The starting design is an 80-residue minibinder that rests two helices, and the long loop between them, against a bacterial DUF3990 domain-containing protein.

Target sequence: MKLFHGSNQDFDTVDLSKSRDKRDFGRGFYMTTIREQAGSWAENMVIRYGGAGIFVYEFELSISDNLKIKHFDGLTEEWLELVKTNRIKGGLQHQYDIVQGPVANDNTMRTIALYVAGIYTADMALRQLQFFKVNDQVSIHTQQALSCLCLTKKDNHGK

Starting binder sequence: GRVERLIREIIKTREFIEFQKELMAGTKKDIAKGPDPYHVPPPTALGETDDELKYWVLKQILPAVKVLLARLIRELEEAL

Computed backbone of the complex, before any changes:
Amino acid sequence: MKLFHGSNQDFDTVDLSKSRDKRDFGRGFYMTTIREQAGSWAENMVIRYGGAGIFVYEFELSISDNLKIKHFDGLTEEWLELVKTNRIKGGLQHQYDIVQGPVANDNTMRTIALYVAGIYTADMALRQLQFFKVNDQVSIHTQQALSCLCLTKKDNHGK
Amino acid sequence: GRVERLIREIIKTREFIEFQKELMAGTKKDIAKGPDPYHVPPPTALGETDDELKYWVLKQILPAVKVLLARLIRELEEAL
Repeated sequence: MKLFHGSNQDFDTVDLSKSRDKRDFGRGFYMTTIREQAGSWAENMVIRYGGAGIFVYEFELSISDNLKIKHFDGLTEEWLELVKTNRIKGGLQHQYDIVQGPVANDNTMRTIALYVAGIYTADMALRQLQFFKVNDQVSIHTQQALSCLCLTKKDNHGK
Repeated sequence: GRVERLIREIIKTREFIEFQKELMAGTKKDIAKGPDPYHVPPPTALGETDDELKYWVLKQILPAVKVLLARLIRELEEAL
């Protein structure tokens, strides 16, 4: 499985202890199947914050039968609840090694924040979310899953 | 009844305001750290980070919730 990551930072290895908390699927390392998403993110971060360059990392993920994997087929109630609990409580509010599903973006962020805040019910949030285009992310949460990830290419598109 | 329901909603709304202030403070600290090197969100119109969008949404919510609280208090006064 080919996955991409975009960053304004030059790194050789992933250290899960450096991941920030309260992300959609919890602390971890996040990638996308969409190369353009990774490239655009890296470019925007260089424009706003500088850094070592516009890096697009390409990985091959070799899924083994021993990994616990969760796949969300869209902006479902189950997805919304997981995102809410990870954003509020932090850490990992699940036991998966790998999670794949939609990412919260500027189109969905307002709806999720209103749901987390208690202004929206789950039904209201889900009705709003059905109109948004789905994108994806794949997150690595354990060292066992990280050992299945191989960096195959590191592109620097310059400053 | 109505009075009991309004009291519960007022308490809940006040607790939510304090919770939201805590979230805003934490998110502001995350913004100060710069972009998350381990996150890869889709592009936004202005290149905002996830933390910046979160902070902006929370900041927009607080005045609306204060208006809700004021309305609930007026409704309780009318019910008493």

The binder's loop tucks Y38 among target V14, D15, K18, S19 and F29, and lays V40 and P41 against target W41. Its second helix begins with acidic residues facing target R20, R23 and R48, then runs along target M109, A113 and L114. Its first helix touches target I88 and A117.

All structures and binding outcomes here are computational estimates, and none has been measured. Each mutant is made from, and compared with, the best design so far, called the parent sequence.

What happens when F16I replaces an aromatic ring in the binder's first helix with a branched side chain?

Prediction: The mutant is predicted to bind more tightly, and F16I is carried forward. The phenylalanine rests on target A117, whereas the isoleucine only grazes A117, G118 and I119. These lighter contacts do not explain the gain.

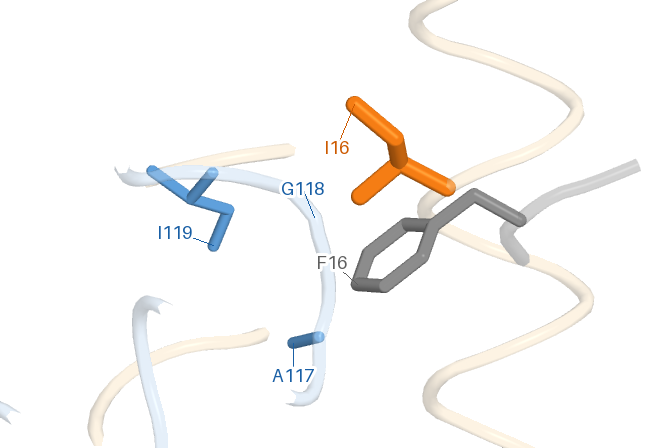
F16I beside target A117, G118 and I119, with the old side chain in gray, the new in orange and target residues in blue. In every panel, a dashed line is a polar contact in that particular model; the text goes by what most predictions agree on, which may be fewer bonds.

How does a similar exchange fare in the binder's loop, as Y38V?

Prediction: The predicted effect is strongly negative. Besides filling its pocket, the tyrosine hydrogen-bonds to the backbone of target D15 and pairs its own backbone with target Y30. With valine, the binder cannot be placed reliably, which suggests that the large ring anchors the loop.

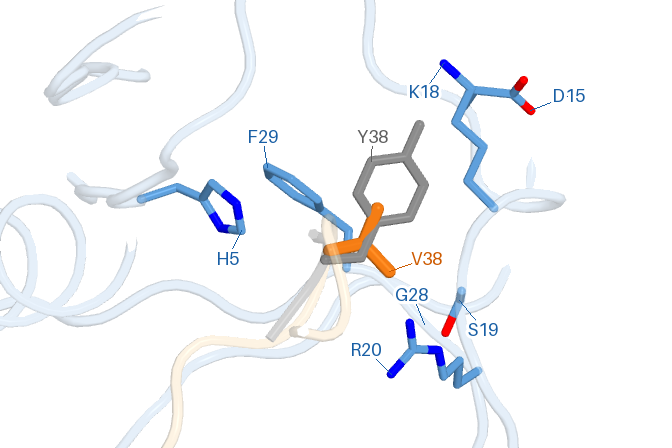
Y38V with target D15, K18, S19 and F29.

What does E48H/D51K do, removing acids from the loop and the start of the second helix?

Prediction: It underperforms badly in silico. Binder position 48 only brushes target W41 and R48, before and after. Binder D51 forms a salt bridge with target R23, while lysine lies against that arginine and hydrogen-bonds to the backbone of target K22. Positive charge probably suits this basic patch poorly, though neither substitution is tested alone.

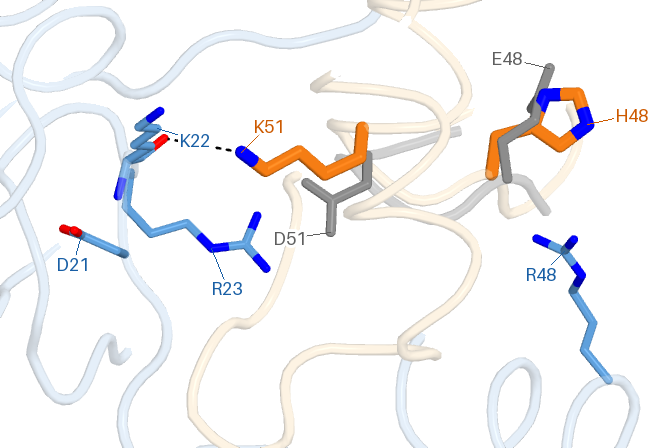
E48H/D51K with target K22, R23 and R48.

What follows from G47Q/V57D, which puts polar side chains in the loop and second helix?

Prediction: This mutant is predicted to bind far more weakly. Binder Q47 keeps the backbone hydrogen bond to target R48 and adds contact with N44. Binder D57 stays against target R110 and A113, even gaining a salt bridge to R110. The cost may come from losing glycine's flexibility, from partly burying a charge, or from both.

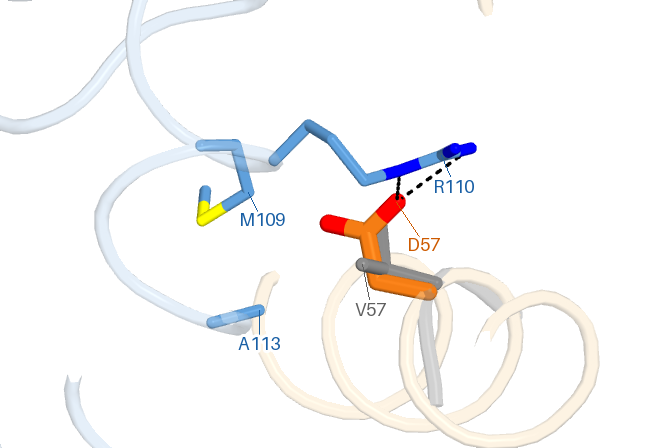
V57D with target M109, R110 and A113.

How does the loop respond to a hydrophobic side chain through E48I?

Prediction: The substitution is predicted to impair binding. Both side chains make only glancing contact with target W41 and R48, although binder V57 loses its contact with target A113. The local contacts offer no clear reason for the decline.

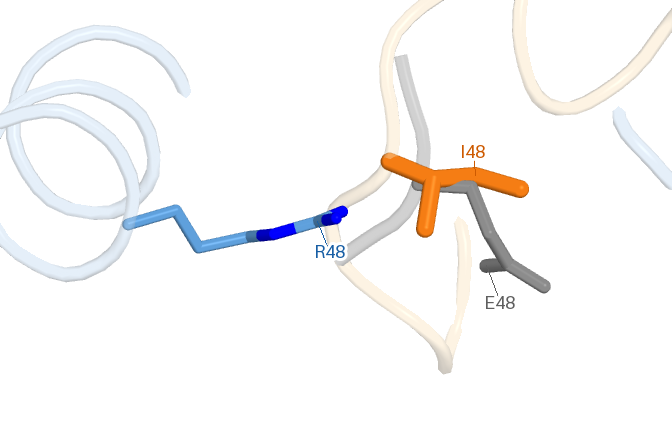
E48I with target R48.

What about G47D, an acid placed near the target's R48?

Prediction: The predicted effect is negative and large. Aspartate retains the backbone hydrogen bond to target R48 but forms no salt bridge with it, and binder K33, P37 and V40 lose contacts. Both mutants that replace this glycine fare poorly, so the loop may need a backbone shape that glycine adopts most easily.

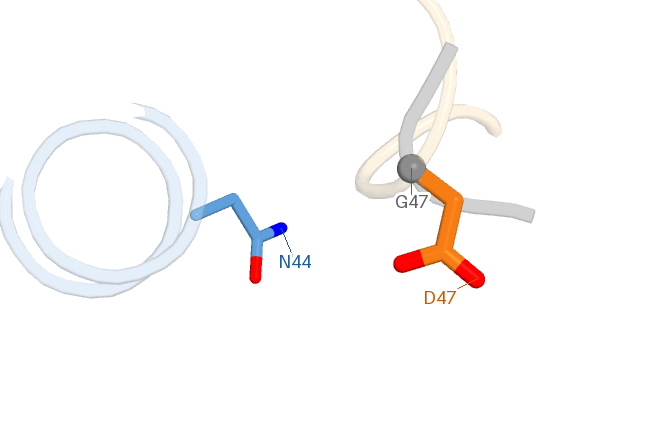
G47D with target N44.

What does extra bulk in the loop do in V40F?

Prediction: The mutant underperforms the parent sequence in silico. Valine fits against target M31, T32, A38 and W41. Phenylalanine keeps T32 and W41 but trades the others for H5, and its backbone hydrogen bond moves from target Q37 to Q137. The ring seems to shift the loop in its seat.

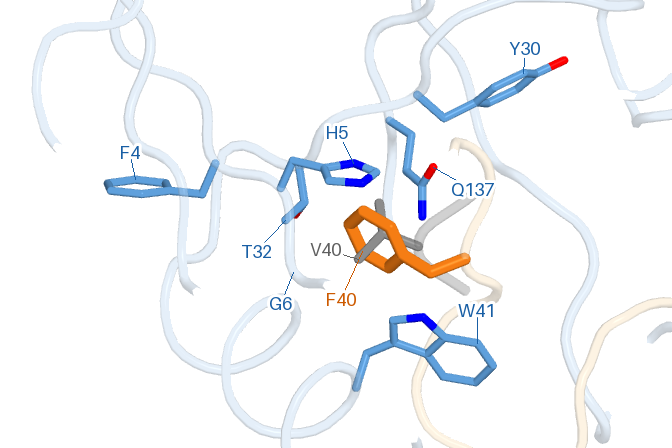
V40F with target H5, T32, W41 and Q137.

And how do the more conservative changes of V40I/E48D compare?

Prediction: The pair is predicted to bind more weakly. Binder I40 touches target H5, M31, T32, Q37 and W41, but loses valine's contact with A38 and its backbone hydrogen bond to Q37. Binder D48, like the glutamate, hardly meets the target. Crowding at position 40 is a plausible cause, though this mutant does not isolate it.

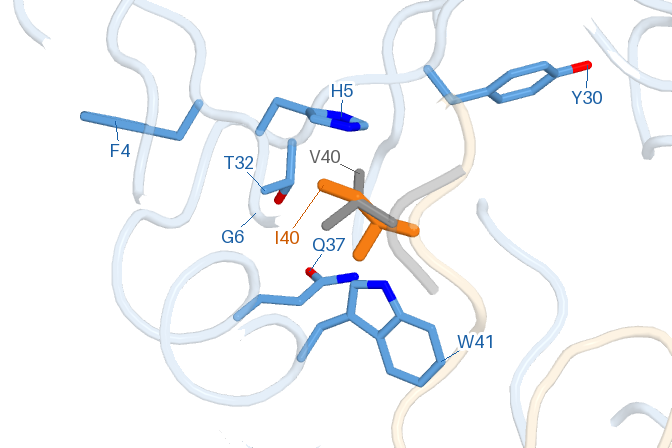
V40I with target H5, T32, Q37 and W41.

What happens when K54Y/W56R moves a positive charge along the second helix?

Prediction: It is predicted to improve binding, and both substitutions join the parent sequence. Binder K54 sits near the like charges of target R23 and R87, whereas tyrosine lies uncharged against M109 and A113. Binder W56 has no consistent partner, whereas arginine forms a salt bridge with target D106. Relief of repulsion and the new charge pair could each contribute.

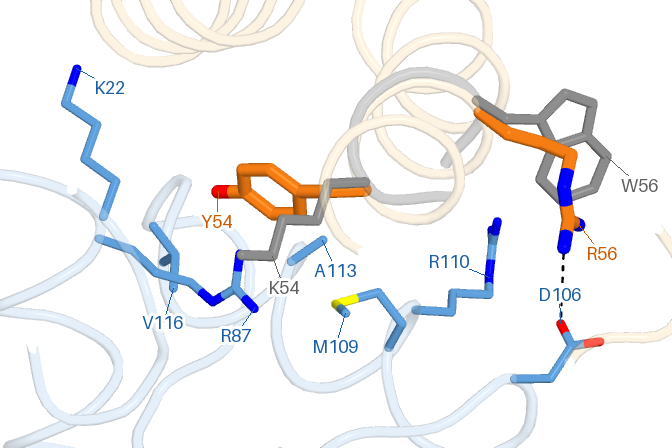
K54Y/W56R with target R87, D106, M109 and A113.

What does E48D do by itself in this parent sequence?

Prediction: Predicted binding is essentially unchanged, and the binder keeps E48. Either acid sits near the like charge of target D106. This points to V40I as the likelier liability in V40I/E48D, although the parent sequence has since changed.

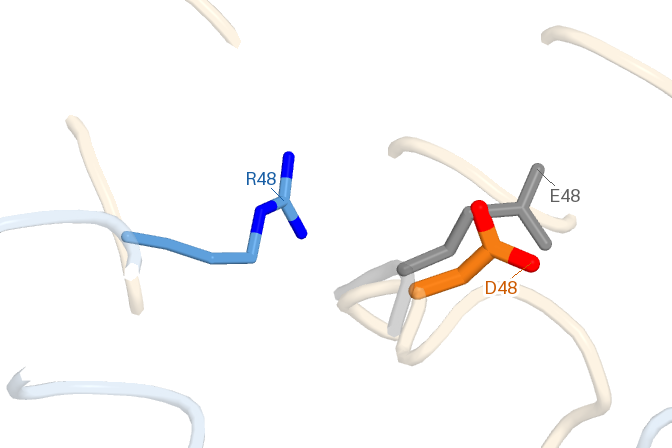
E48D with target R48.

How does L53I fare, changing only the branching of a side chain in the second helix?

Prediction: The predicted effect is negative. Both isomers contact target D106 and M109, while binder G47 loses a backbone hydrogen bond to target N44. Leucine generally suits helices better and may fit this surface more closely, but the contacts do not settle the reason.

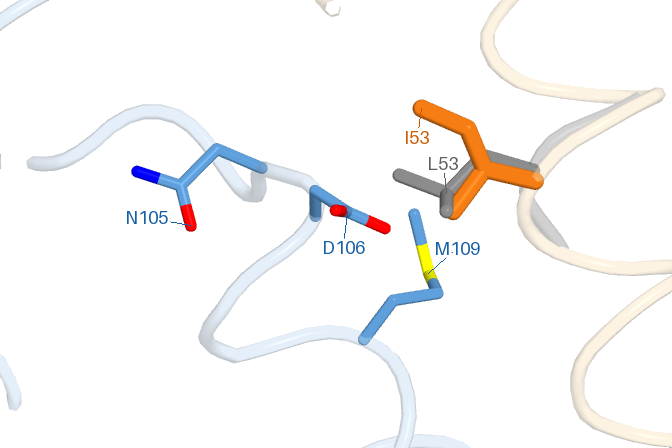
L53I with target N105, D106 and M109.

What comes of I16V/V57L, which shortens one hydrophobic side chain and lengthens another?

Prediction: The mutant underperforms in silico. Binder position 16 still touches target I119, position 57 still touches target M109 and R110, and binder Q60 gains a hydrogen bond to R110. Nothing in these contacts accounts for the drop.

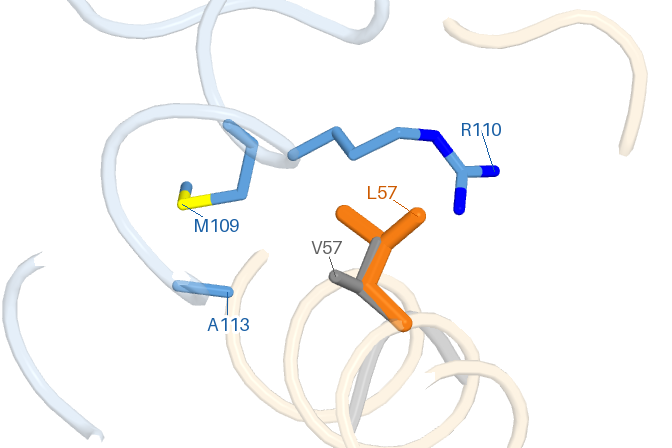
V57L with target M109, R110 and A113.

What do aromatic rings bring to the second helix in L53Y/L58Y?

Prediction: Together they are predicted to impair binding. Binder Y53 keeps target M109 but loses D106. Binder Y58 settles against target A113 and A117, where leucine only skims A113. Meanwhile binder I16 loses target I119, and binder V40 loses M31 and T32, so the added bulk may disturb the fit elsewhere.

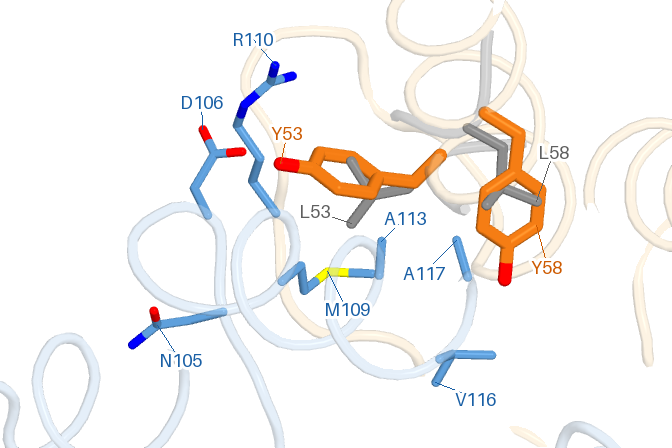
L53Y/L58Y with target D106, M109, A113 and A117.

What if Q20I makes a polar position in the first helix hydrophobic?

Prediction: The mutant outperforms the parent sequence in silico and takes its place. Glutamine scarcely reaches target I119, while isoleucine rests against A117. A nonpolar side chain probably suits this nonpolar patch better, even though binder V65 loses contact with target I119.

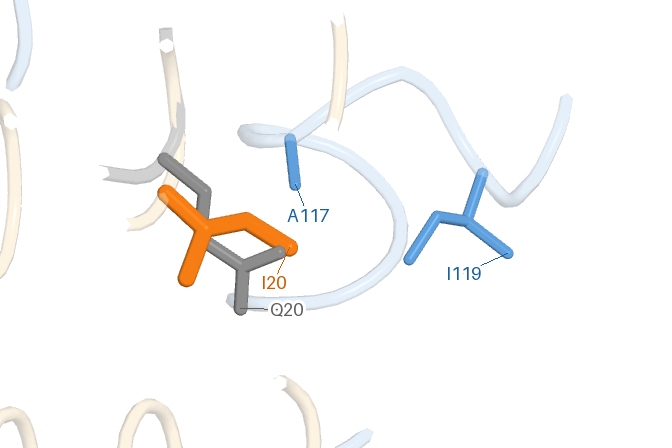
Q20I with target A117 and I119.

How does I16V/A64E fare, trimming the first helix's side chain and adding an acid to the second helix?

Prediction: The predicted effect is positive, and both substitutions are kept. Binder V16 preserves the contact with target I119. Binder A64 has no stable partner, but glutamate reaches target R110 to form a salt bridge, and binder I61 now touches R110 too. The salt bridge is a plausible source of the gain, although neither substitution is tested alone.

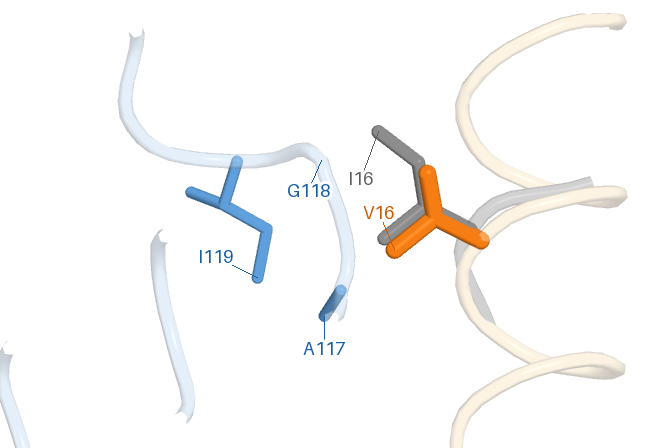
I16V with target A117, G118 and I119.

What happens when D50W/I61E removes an acid from the start of the second helix and adds one farther along?

Prediction: The mutant is predicted to bind much more weakly. Binder W50 lies against target R87 and M109 but gives up aspartate's salt bridges to R23 and R87. Binder E61 pairs with target R110 and still touches L114, but loses isoleucine's contact with A113. Either change may mismatch its surroundings, which are basic at the first site and largely nonpolar at the second.

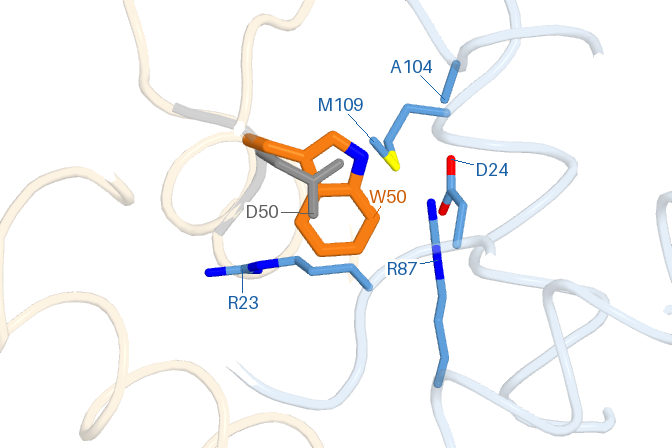
D50W with target R23, D24, R87 and M109.

How does the loop take the larger side chains of D36W/V40I?

Prediction: The pair is predicted to impair binding. Binder W36 stays against target R20 and R23 but cannot form aspartate's salt bridge with R23. Binder I40 gains target H5 while losing M31, T32 and the backbone hydrogen bond to Q37. Both the missing charge and the altered fit may matter.

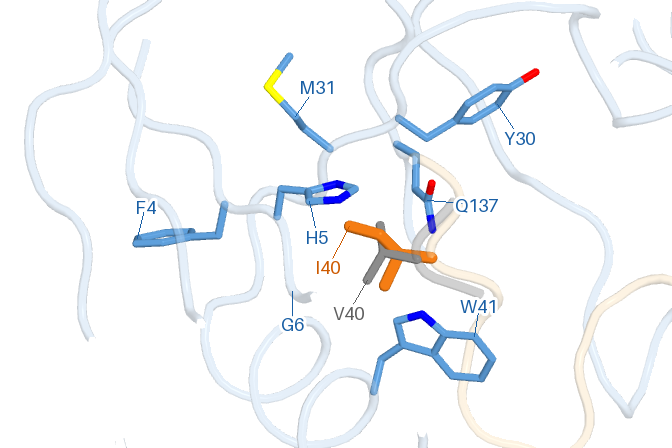
V40I with target H5, M31, W41 and Q137.

The best design overall carries F16V/Q20I/K54Y/W56R/A64E relative to the start, and is predicted to bind far more tightly than the starting design.

Final binder sequence: GRVERLIREIIKTREVIEFIKELMAGTKKDIAKGPDPYHVPPPTALGETDDELYYRVLKQILPEVKVLLARLIRELEEAL

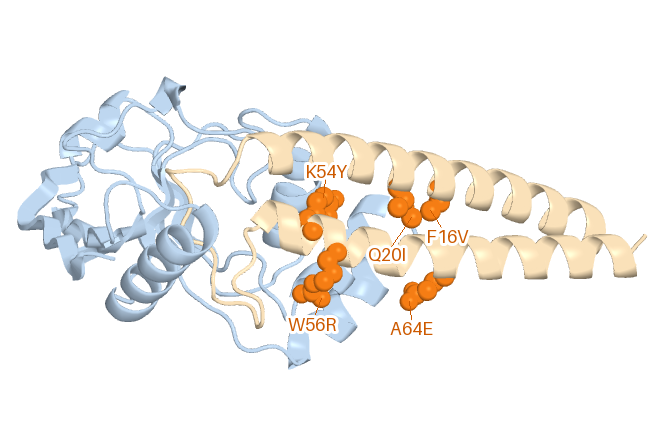
The final complex, with the target in pale blue, the binder in pale orange and side chains that differ from the start as orange spheres.

Against this target, the predictions favor a binder loop anchored by tyrosine at 38, with a compact valine at 40 and glycine at 47. Position 48 accepts either acid, while isoleucine does worse. They also favor matched charges: acids at binder 36, 50 and 51 for the basic patch around target R23, arginine at 56 for target D106, and glutamate at 64 for target R110. Along the target helix from M109 to A117 and the neighboring I119, the favored binder offers L53, Y54, V57 and I61, with modest aliphatic side chains at 16 and 20.

Several of these preferences rest on paired substitutions and are therefore less certain. Within that limit, the predictions argue against shrinking binder Y38, enlarging V40, replacing G47 or L53, placing positive charge near target R23 and R87, or putting acids at binder 57 and 61, even where a salt bridge can form.